Biochemist: The target is an immunity 51 family protein from Acinetobacter, possibly just one domain of it.

Target sequence: MSIDNFRQTIQPFFWVAHENSYSVCLTELNFKSEIIASRADEGFEGNGYDWAALASTYVDKQLPELVDTIKFDPEADMFCAYSKDAEALRKFIVLFRHALDKTEFMIEIFSYAELD

Starting binder, a 67-residue minibinder: MEYIPRLDPEPREELLERIDRHLSILDYLFEQGKISEEEKERRFRRFLRRIEDKARSIVREEERRRQ

Here is the predicted structure of the unmutated complex.
């Protein structure tokens, strides 16, 4: 897969290379917001921390081999996942982005996420 | 930044990596035309304030545990 095709495939997430690691980030937090909104009554607001809770739960349930490889560094206004392993991070974001198109599946995944 | 140099080495390195990562992400957004240079600088200053607050909290906790 070409880098341009990869970057298009993961939209609206974006990929950033650092000196010794890589990140995938989301700043358009309204994207697929219905998934996180399924638990709005529990205090999930759709901020970057809530996105990290969804993504970490997805890794735990669907990509357990990546649990120790993919790390999260969210802010209130930004989701961020990072790794020193570019191949692992690419695998994560392609699969996660694809899974987000399956709303009911991801609502079920999100039902396992812990608040704080 | 007063508190980052006072951290133990491991938490200090972690916060420095967060700073580098965050700046790189903001540079990317600027290069893509998604934010202006002024907005980049504003967001980075806001982020650094949060990092300094985090560093202060860690330093105070470390000092308390050593007493």
């Amino acid at each position: 897969m070409s880098i341009d095709n990869f970057r298009q495939t993961i939209q609206p997430f974006f990929w950033v290379a650092h000196e010794n690691s890589y990140s995938v980030c989301l700043t358009e937090l309204n994207f697929k917001s219905e998934i996180i909104a399924s638990r709005a009554d529990e205090g999930f607001e759709g901020n970057g921390y809530d996105w990290a809770a969804l993504a970490s739960t997805y890794v735990d349930k669907q990509l357990p081999e990546l649990v120790d490889t993919i790390k999260f560094d969210p802010e209130a206004d930004m989701f961020c996942a990072y790794s020193k392993d570019a191949e692992a991070l690419r695998k994560f974001i392609v699969l996660f982005r694809h899974a987000l198109d399956k709303t009911e599946f991801m609502i079920e995944i999100f039902s396992y996420a812990e608040l704080d | 930044m007063e508190y980052i140099p006072r951290l133990d080495p491991e938490p200090r390195e972690e916060l420095l990596e967060r700073i580098d990562r965050h700046l790189s992400i903001l540079d990317y957004l600027f290069e893509q035309g998604k934010i202006s240079e002024e907005e980049k600088e504003r967001r980075f200053r806001r982020f650094l304030r949060r990092i300094e607050d985090k560093a202060r909290s860690i330093v105070r906790e470390e000092e308390r545990r050593r007493q």

What is the site like?

Structural biologist: The target's strands present a largely hydrophobic patch of F14, V16 and C25, joined by M78 from a loop. Nearby loops carry H18 and the acidic D73, E75 and D77. The binder's first helix lays I25, Y28 and L29 on the patch, while its R18 and R21, with R46 and R50 from the second helix, pair with the acids. All structures and binding changes here are computed predictions, not observations.

Biochemist: Each trial is compared with the parent, the best design so far. What does L29→M do in the first helix?

Structural biologist: Predicted affinity is about the same, so the parent stays. Methionine keeps leucine's contact with target F14 and also reaches T27, while binder R18 loses its packing against target D73. One flexible hydrophobic side chain seems to serve as well as the other.

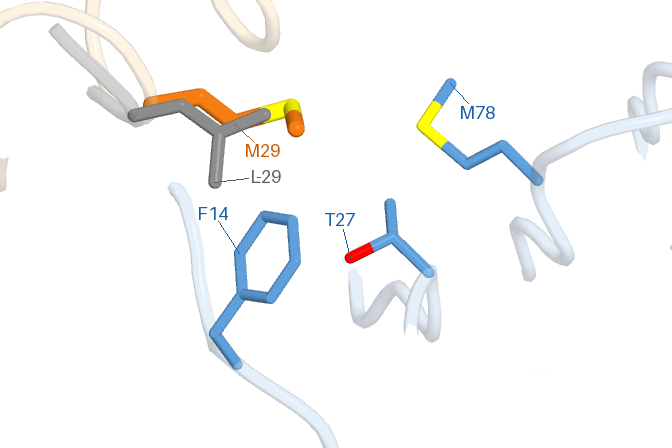
L29→M beside target F14, T27 and M78, with the old side chain gray, the new one orange and target residues blue. Dashes in these pictures mark polar contacts in a single prediction; the discussion ignores those that don't recur across predictions.

Biochemist: And Y28→F, next door?

Structural biologist: The predicted effect is neutral, and tyrosine stays. Either ring lies against target F14 and V16, which suggests the hydroxyl contributes little.

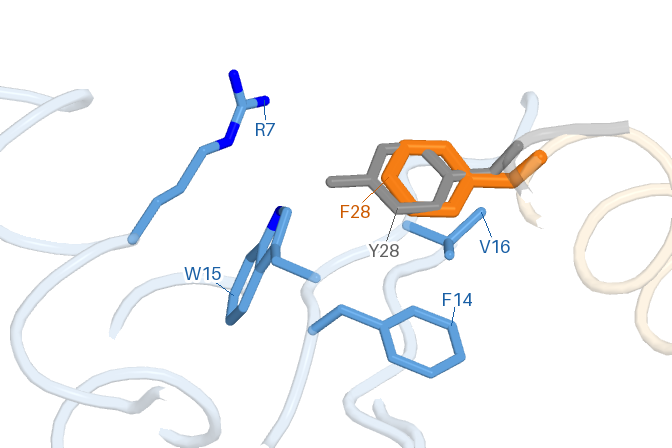
Y28→F with target R7, F14, W15 and V16.

Biochemist: What about I25→F, a turn earlier?

Structural biologist: That is predicted to bind far worse and is dropped. Isoleucine sits among target F14, V16, C25 and M78. Phenylalanine keeps only M78 of these and meets T27 instead, and binder R46 loses its salt bridge to target D77. The rigid ring probably cannot fit where the smaller, branched side chain does.

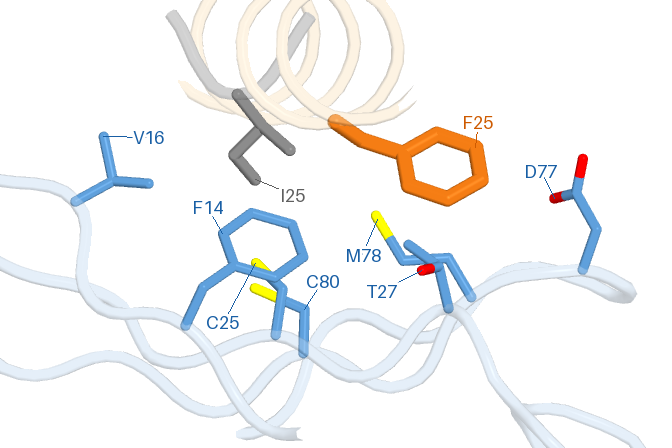
I25→F with target F14, V16, C25, T27 and M78.

Biochemist: How does L29→D fare?

Structural biologist: Predicted affinity is lower, so leucine stays. Aspartate still touches target F14 and forms a hydrogen bond to T27, and new contacts appear elsewhere, including a salt bridge from binder K34 to target E28. The cost of holding a charge against the F14 ring may outweigh these gains.

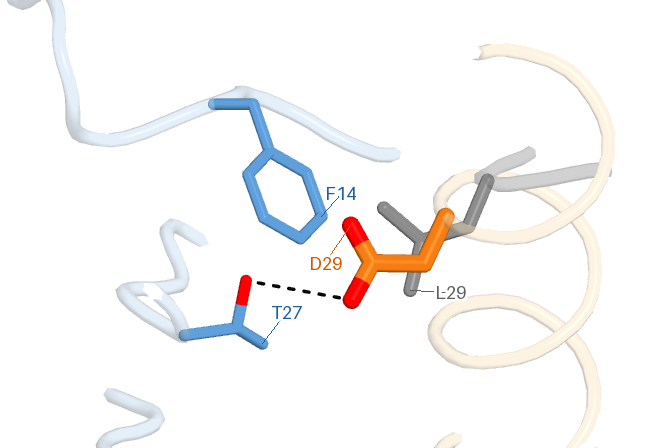
L29→D with target F14 and T27.

Biochemist: What happens with Y28→W?

Structural biologist: It is predicted to bind about as well as the parent, which is retained. The larger ring meets the same target residues, F14 and V16. This position appears to accept any of these aromatics without rewarding extra size.

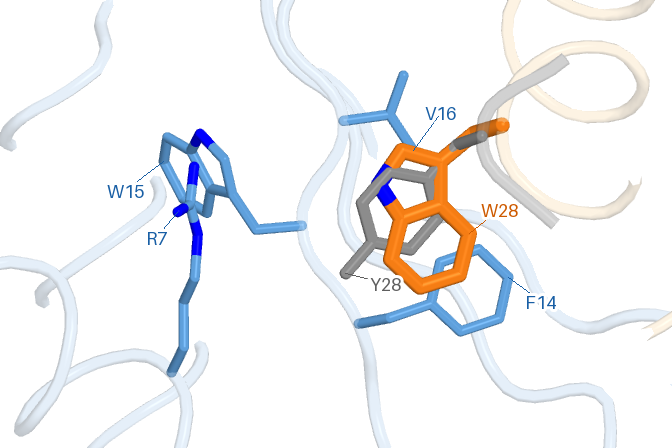
Y28→W with target R7, F14, W15 and V16.

Biochemist: And S24→D, also in the first helix?

Structural biologist: It is predicted to bind better and becomes the parent. Serine only grazes target V16 and H18, whereas aspartate rests against H18 and hydrogen-bonds to it. A carboxylate is a good partner for a histidine ring, which plausibly explains the gain. The binder also shifts, though, and its R21 stops packing against target D73, so the effect may not be purely local.

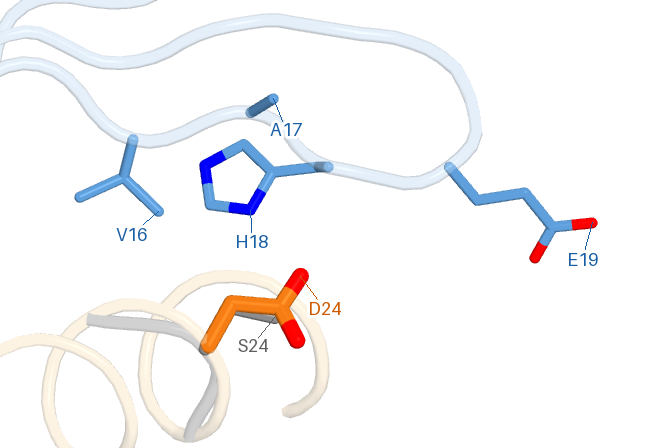
S24→D with target V16, A17, H18 and E19.

Biochemist: What does R18→K/R43→K/R50→N do across the two helices?

Structural biologist: The predicted effect is positive, and all three substitutions carry forward into the new parent. Binder K18 keeps the arginine's salt bridges to target D73 and E75. K43 pairs with target D77, where R43 has no stable contact. N50 gives up the salt bridge to E75 and only brushes it. The new pairing with D77 could help, but this trial cannot apportion credit.

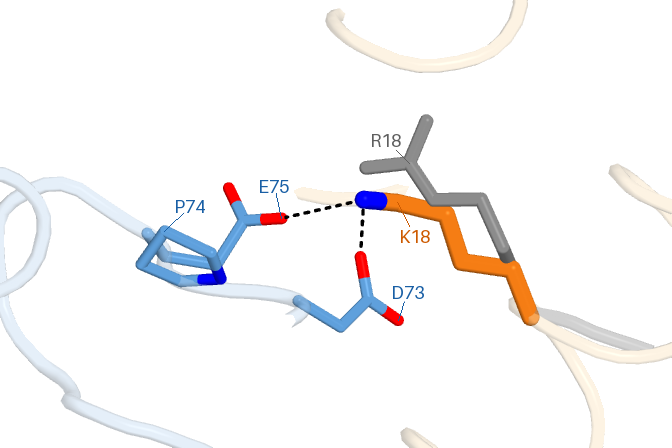
R18→K with target D73, P74 and E75.

Biochemist: What if that position changes again, with K18→H?

Structural biologist: Predicted affinity hardly moves, and lysine stays. The histidine still leans on target D73 but loses the salt bridges to D73 and E75, while binder H22 gains contact with E75. Those bridges seem dispensable, perhaps because exposed charges are nearly as well satisfied by water.

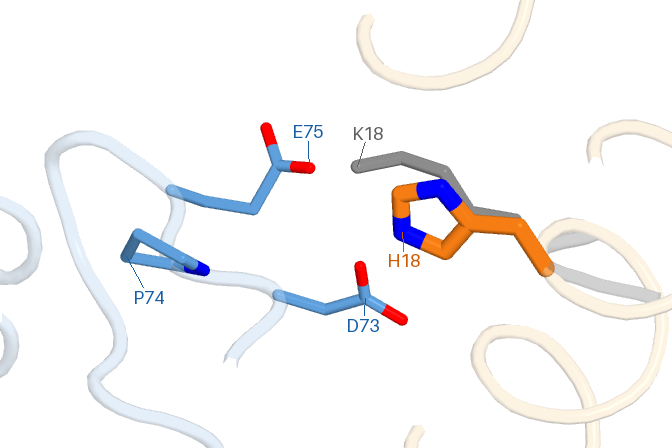
K18→H on the binder, with target D73, P74 and E75.

Biochemist: How about R21→A/I25→K/N50→S?

Structural biologist: This combination is predicted to bind worse and is set aside. Alanine keeps contact with target H18 but loses Y82 and the salt bridge to D73. Lysine at 25 brings a charge to the hydrophobic patch and loses F14 and V16. Serine at 50 makes no lasting contact, and binder K18 loosens its hold on the acids. The changes at 21 and 25 are both plausible causes, but their effects cannot be separated.

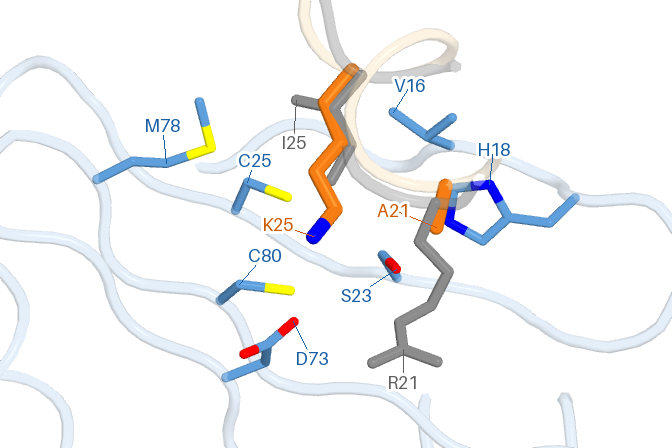
I25→K and R21→A with target V16, H18, C25, D73 and M78.

Biochemist: And L7→V/L29→M/I58→M?

Structural biologist: Predicted affinity is lower, so the parent stands. Binder positions 7, in a loop, and 58, in the second helix, have no persistent target contact before or after. M29 again touches target F14 and T27, and binder K18 loses its salt bridge to E75. The contacts do not really explain the decline, since L29→M was neutral in an earlier parent and K18→H shed that bridge without apparent cost.

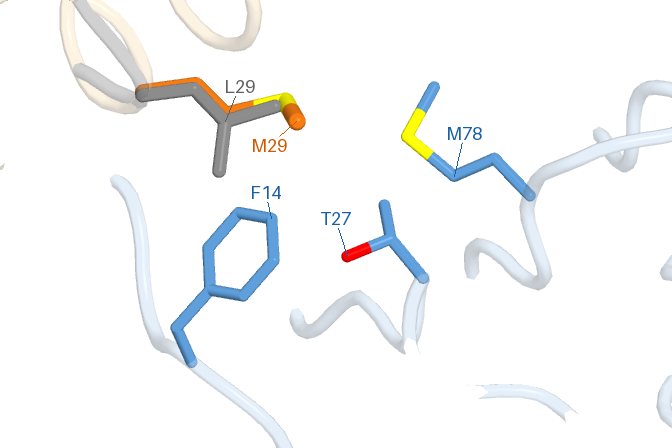
L29→M with target F14, T27 and M78.

Biochemist: What does I58→M do alone?

Structural biologist: Its predicted effect is negligible, and it is not kept. Neither side chain engages the target. The previous decline may therefore come from L7→V or from the combination.

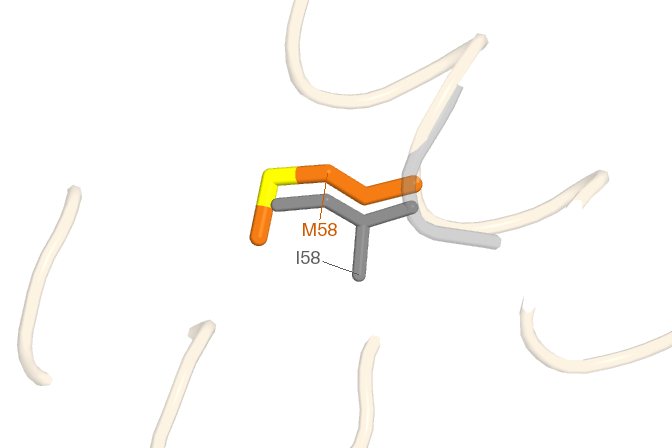
I58→M, with no target residue close enough to draw.

Biochemist: What about L29→Y?

Structural biologist: The design is predicted to bind worse, and leucine remains. Tyrosine keeps target F14 and adds contact and a hydrogen bond with T27. Elsewhere, binder I25 loses target H18, and binder K43 loses its salt bridge to D77. A bulky ring here may nudge the binder out of its best seating.

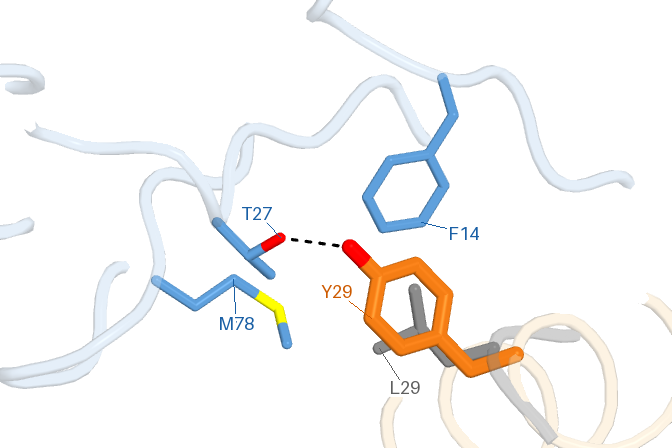
L29→Y with target F14, T27 and M78.

Biochemist: How does D24→M compare?

Structural biologist: The predicted effect is negative, so aspartate is retained. Methionine touches target H18 but cannot replace the hydrogen bond. Binder R21 regains packing against target D73, while I25 loses H18. Together with the serine result, this suggests that the polar interaction with H18 matters more than simply filling the space.

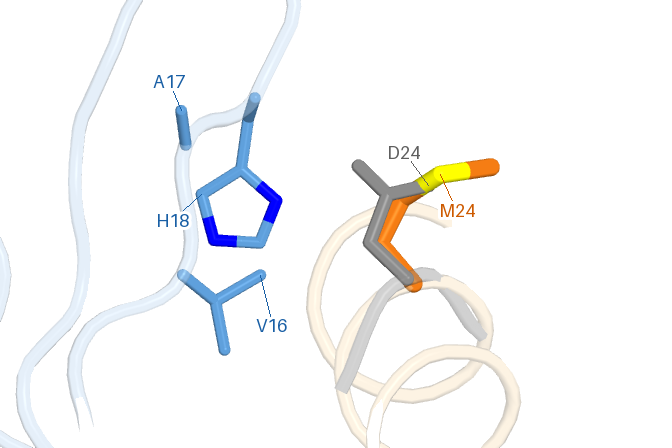
D24→M with target V16, A17 and H18.

Biochemist: What comes of F30→L/R46→A/F47→V?

Structural biologist: Predicted affinity is essentially level, and the parent is unchanged. Position 30, in the first helix, has no regular target contact either way. In the second helix, A46 loses the salt bridge to target D77 and V47 only skims E75. Meanwhile binder H22 hydrogen-bonds to target D73 and touches E75, and K34 pairs with target E28. Either R46 and F47 contribute little, or the new contacts compensate.

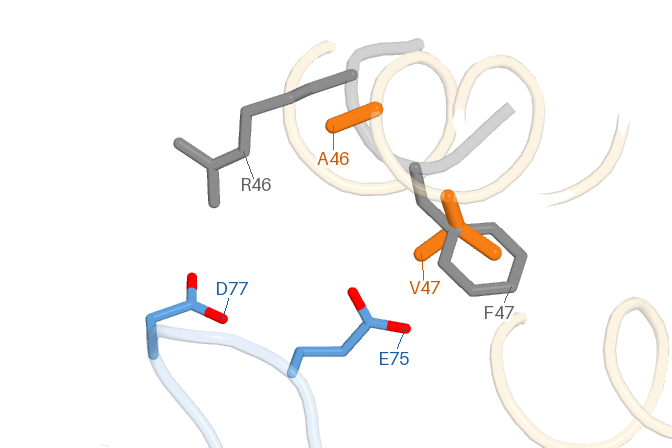
F47→V and R46→A with target E75 and D77.

Biochemist: And R21→I/H22→K/D24→E, all in the first helix?

Structural biologist: That set is predicted to bind worse and is not adopted. Isoleucine keeps target H18 but loses Y82 and the salt bridge to D73. K22 gains a salt bridge to target E75, while binder K18 and F47 lose their contacts with it. Glutamate preserves the hydrogen bond to target H18 but not the packing. Both trials that replace R21 lower predicted affinity, which hints that it matters, though each includes other substitutions.

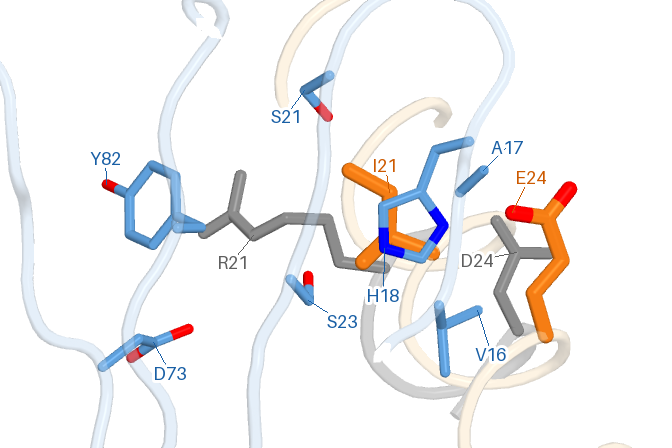
R21→I and D24→E with target V16, H18, D73 and Y82.

Biochemist: What does K18→R/L29→M/N50→R give?

Structural biologist: It is predicted to bind much like the parent, which stays. R18 makes the same salt bridges as lysine, M29 adds target T27, R50 restores the bridge to E75, and binder K34 touches target F14. Two of the three substitutions adopted together are reversed here without evident cost. That points toward K43 as the useful one, but L29→M is present too and R43→K is not tested alone.

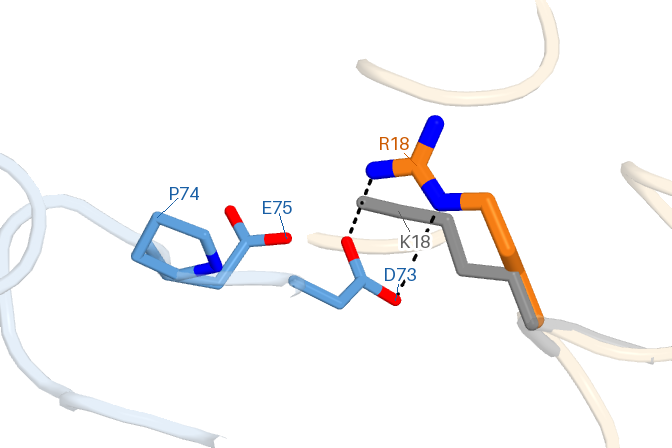
K18→R with target D73, P74 and E75.

Biochemist: How does L29→F fare?

Structural biologist: Predicted affinity is lower, and the substitution is dropped. The ring touches target F14 and T27, but binder I25 loses target H18, and both K43 and R46 lose their salt bridges to D77. The resemblance to tyrosine suggests that the ring itself is the difficulty, rather than the hydroxyl.

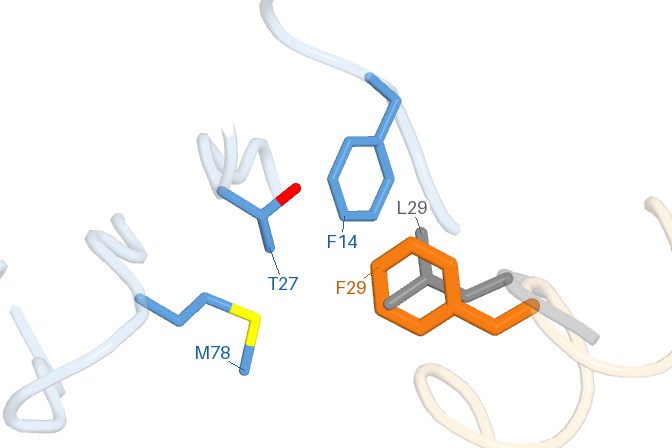
L29→F with target F14, T27 and M78.

Biochemist: And N50→R by itself?

Structural biologist: The predicted effect is neutral, so asparagine stays. Arginine forms a salt bridge to target E75, while binder R46 loses its bridge to D77 and I25 loses target H18. The added pairing brings no apparent net benefit.

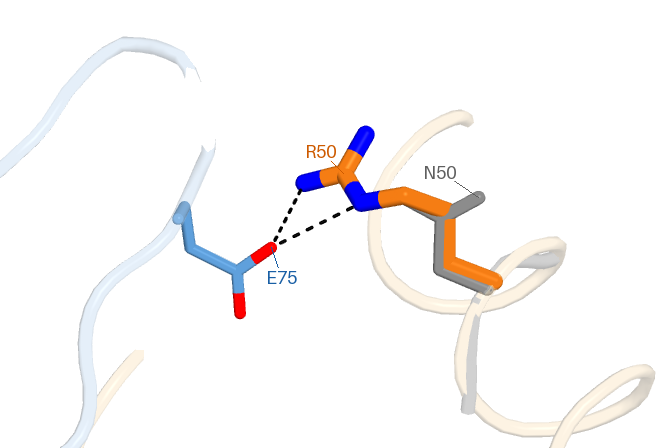
N50→R with target E75.

Biochemist: Which design is best overall?

Structural biologist: The one carrying R18→K/S24→D/R43→K/R50→N. It is predicted to bind better than the starting design, and its modelled interface is confident.

Final sequence: MEYIPRLDPEPREELLEKIDRHLDILDYLFEQGKISEEEKERKFRRFLRNIEDKARSIVREEERRRQ

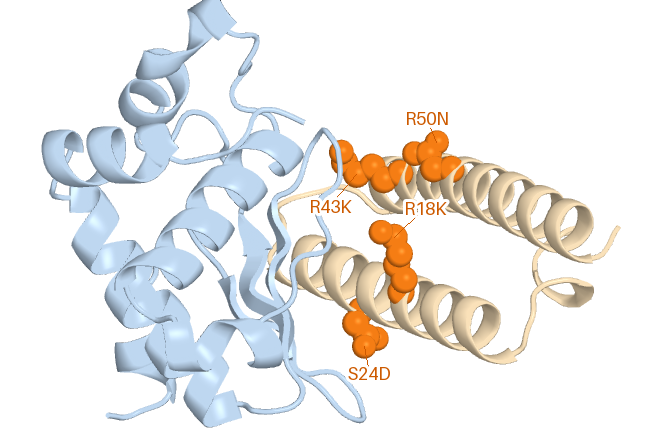
The final complex, with the target pale blue, the binder pale orange and side chains that differ from the start as orange spheres.

Biochemist: So what does this target want from a binder?

Structural biologist: The predictions favor a first helix that fits the hydrophobic patch closely. That means isoleucine at binder position 25 against target F14, V16, C25 and M78, an aromatic at 28, and leucine or possibly methionine at 29. They disfavor phenylalanine at 25 most strongly, along with aspartate, tyrosine or phenylalanine at 29. A charge at 25 is also suspect.

Beside the patch, they favor aspartate at 24 to hydrogen-bond with target H18, over serine or methionine. More tentatively, they support arginine at 21 for target D73 and Y82, and lysine at 43 for D77. Binder positions 18 and 50 are more permissive, and 46 and 47 may be too. Extra salt bridges or contacts with target T27 do not by themselves raise predicted affinity, so they are a poor trade for a well-seated helix.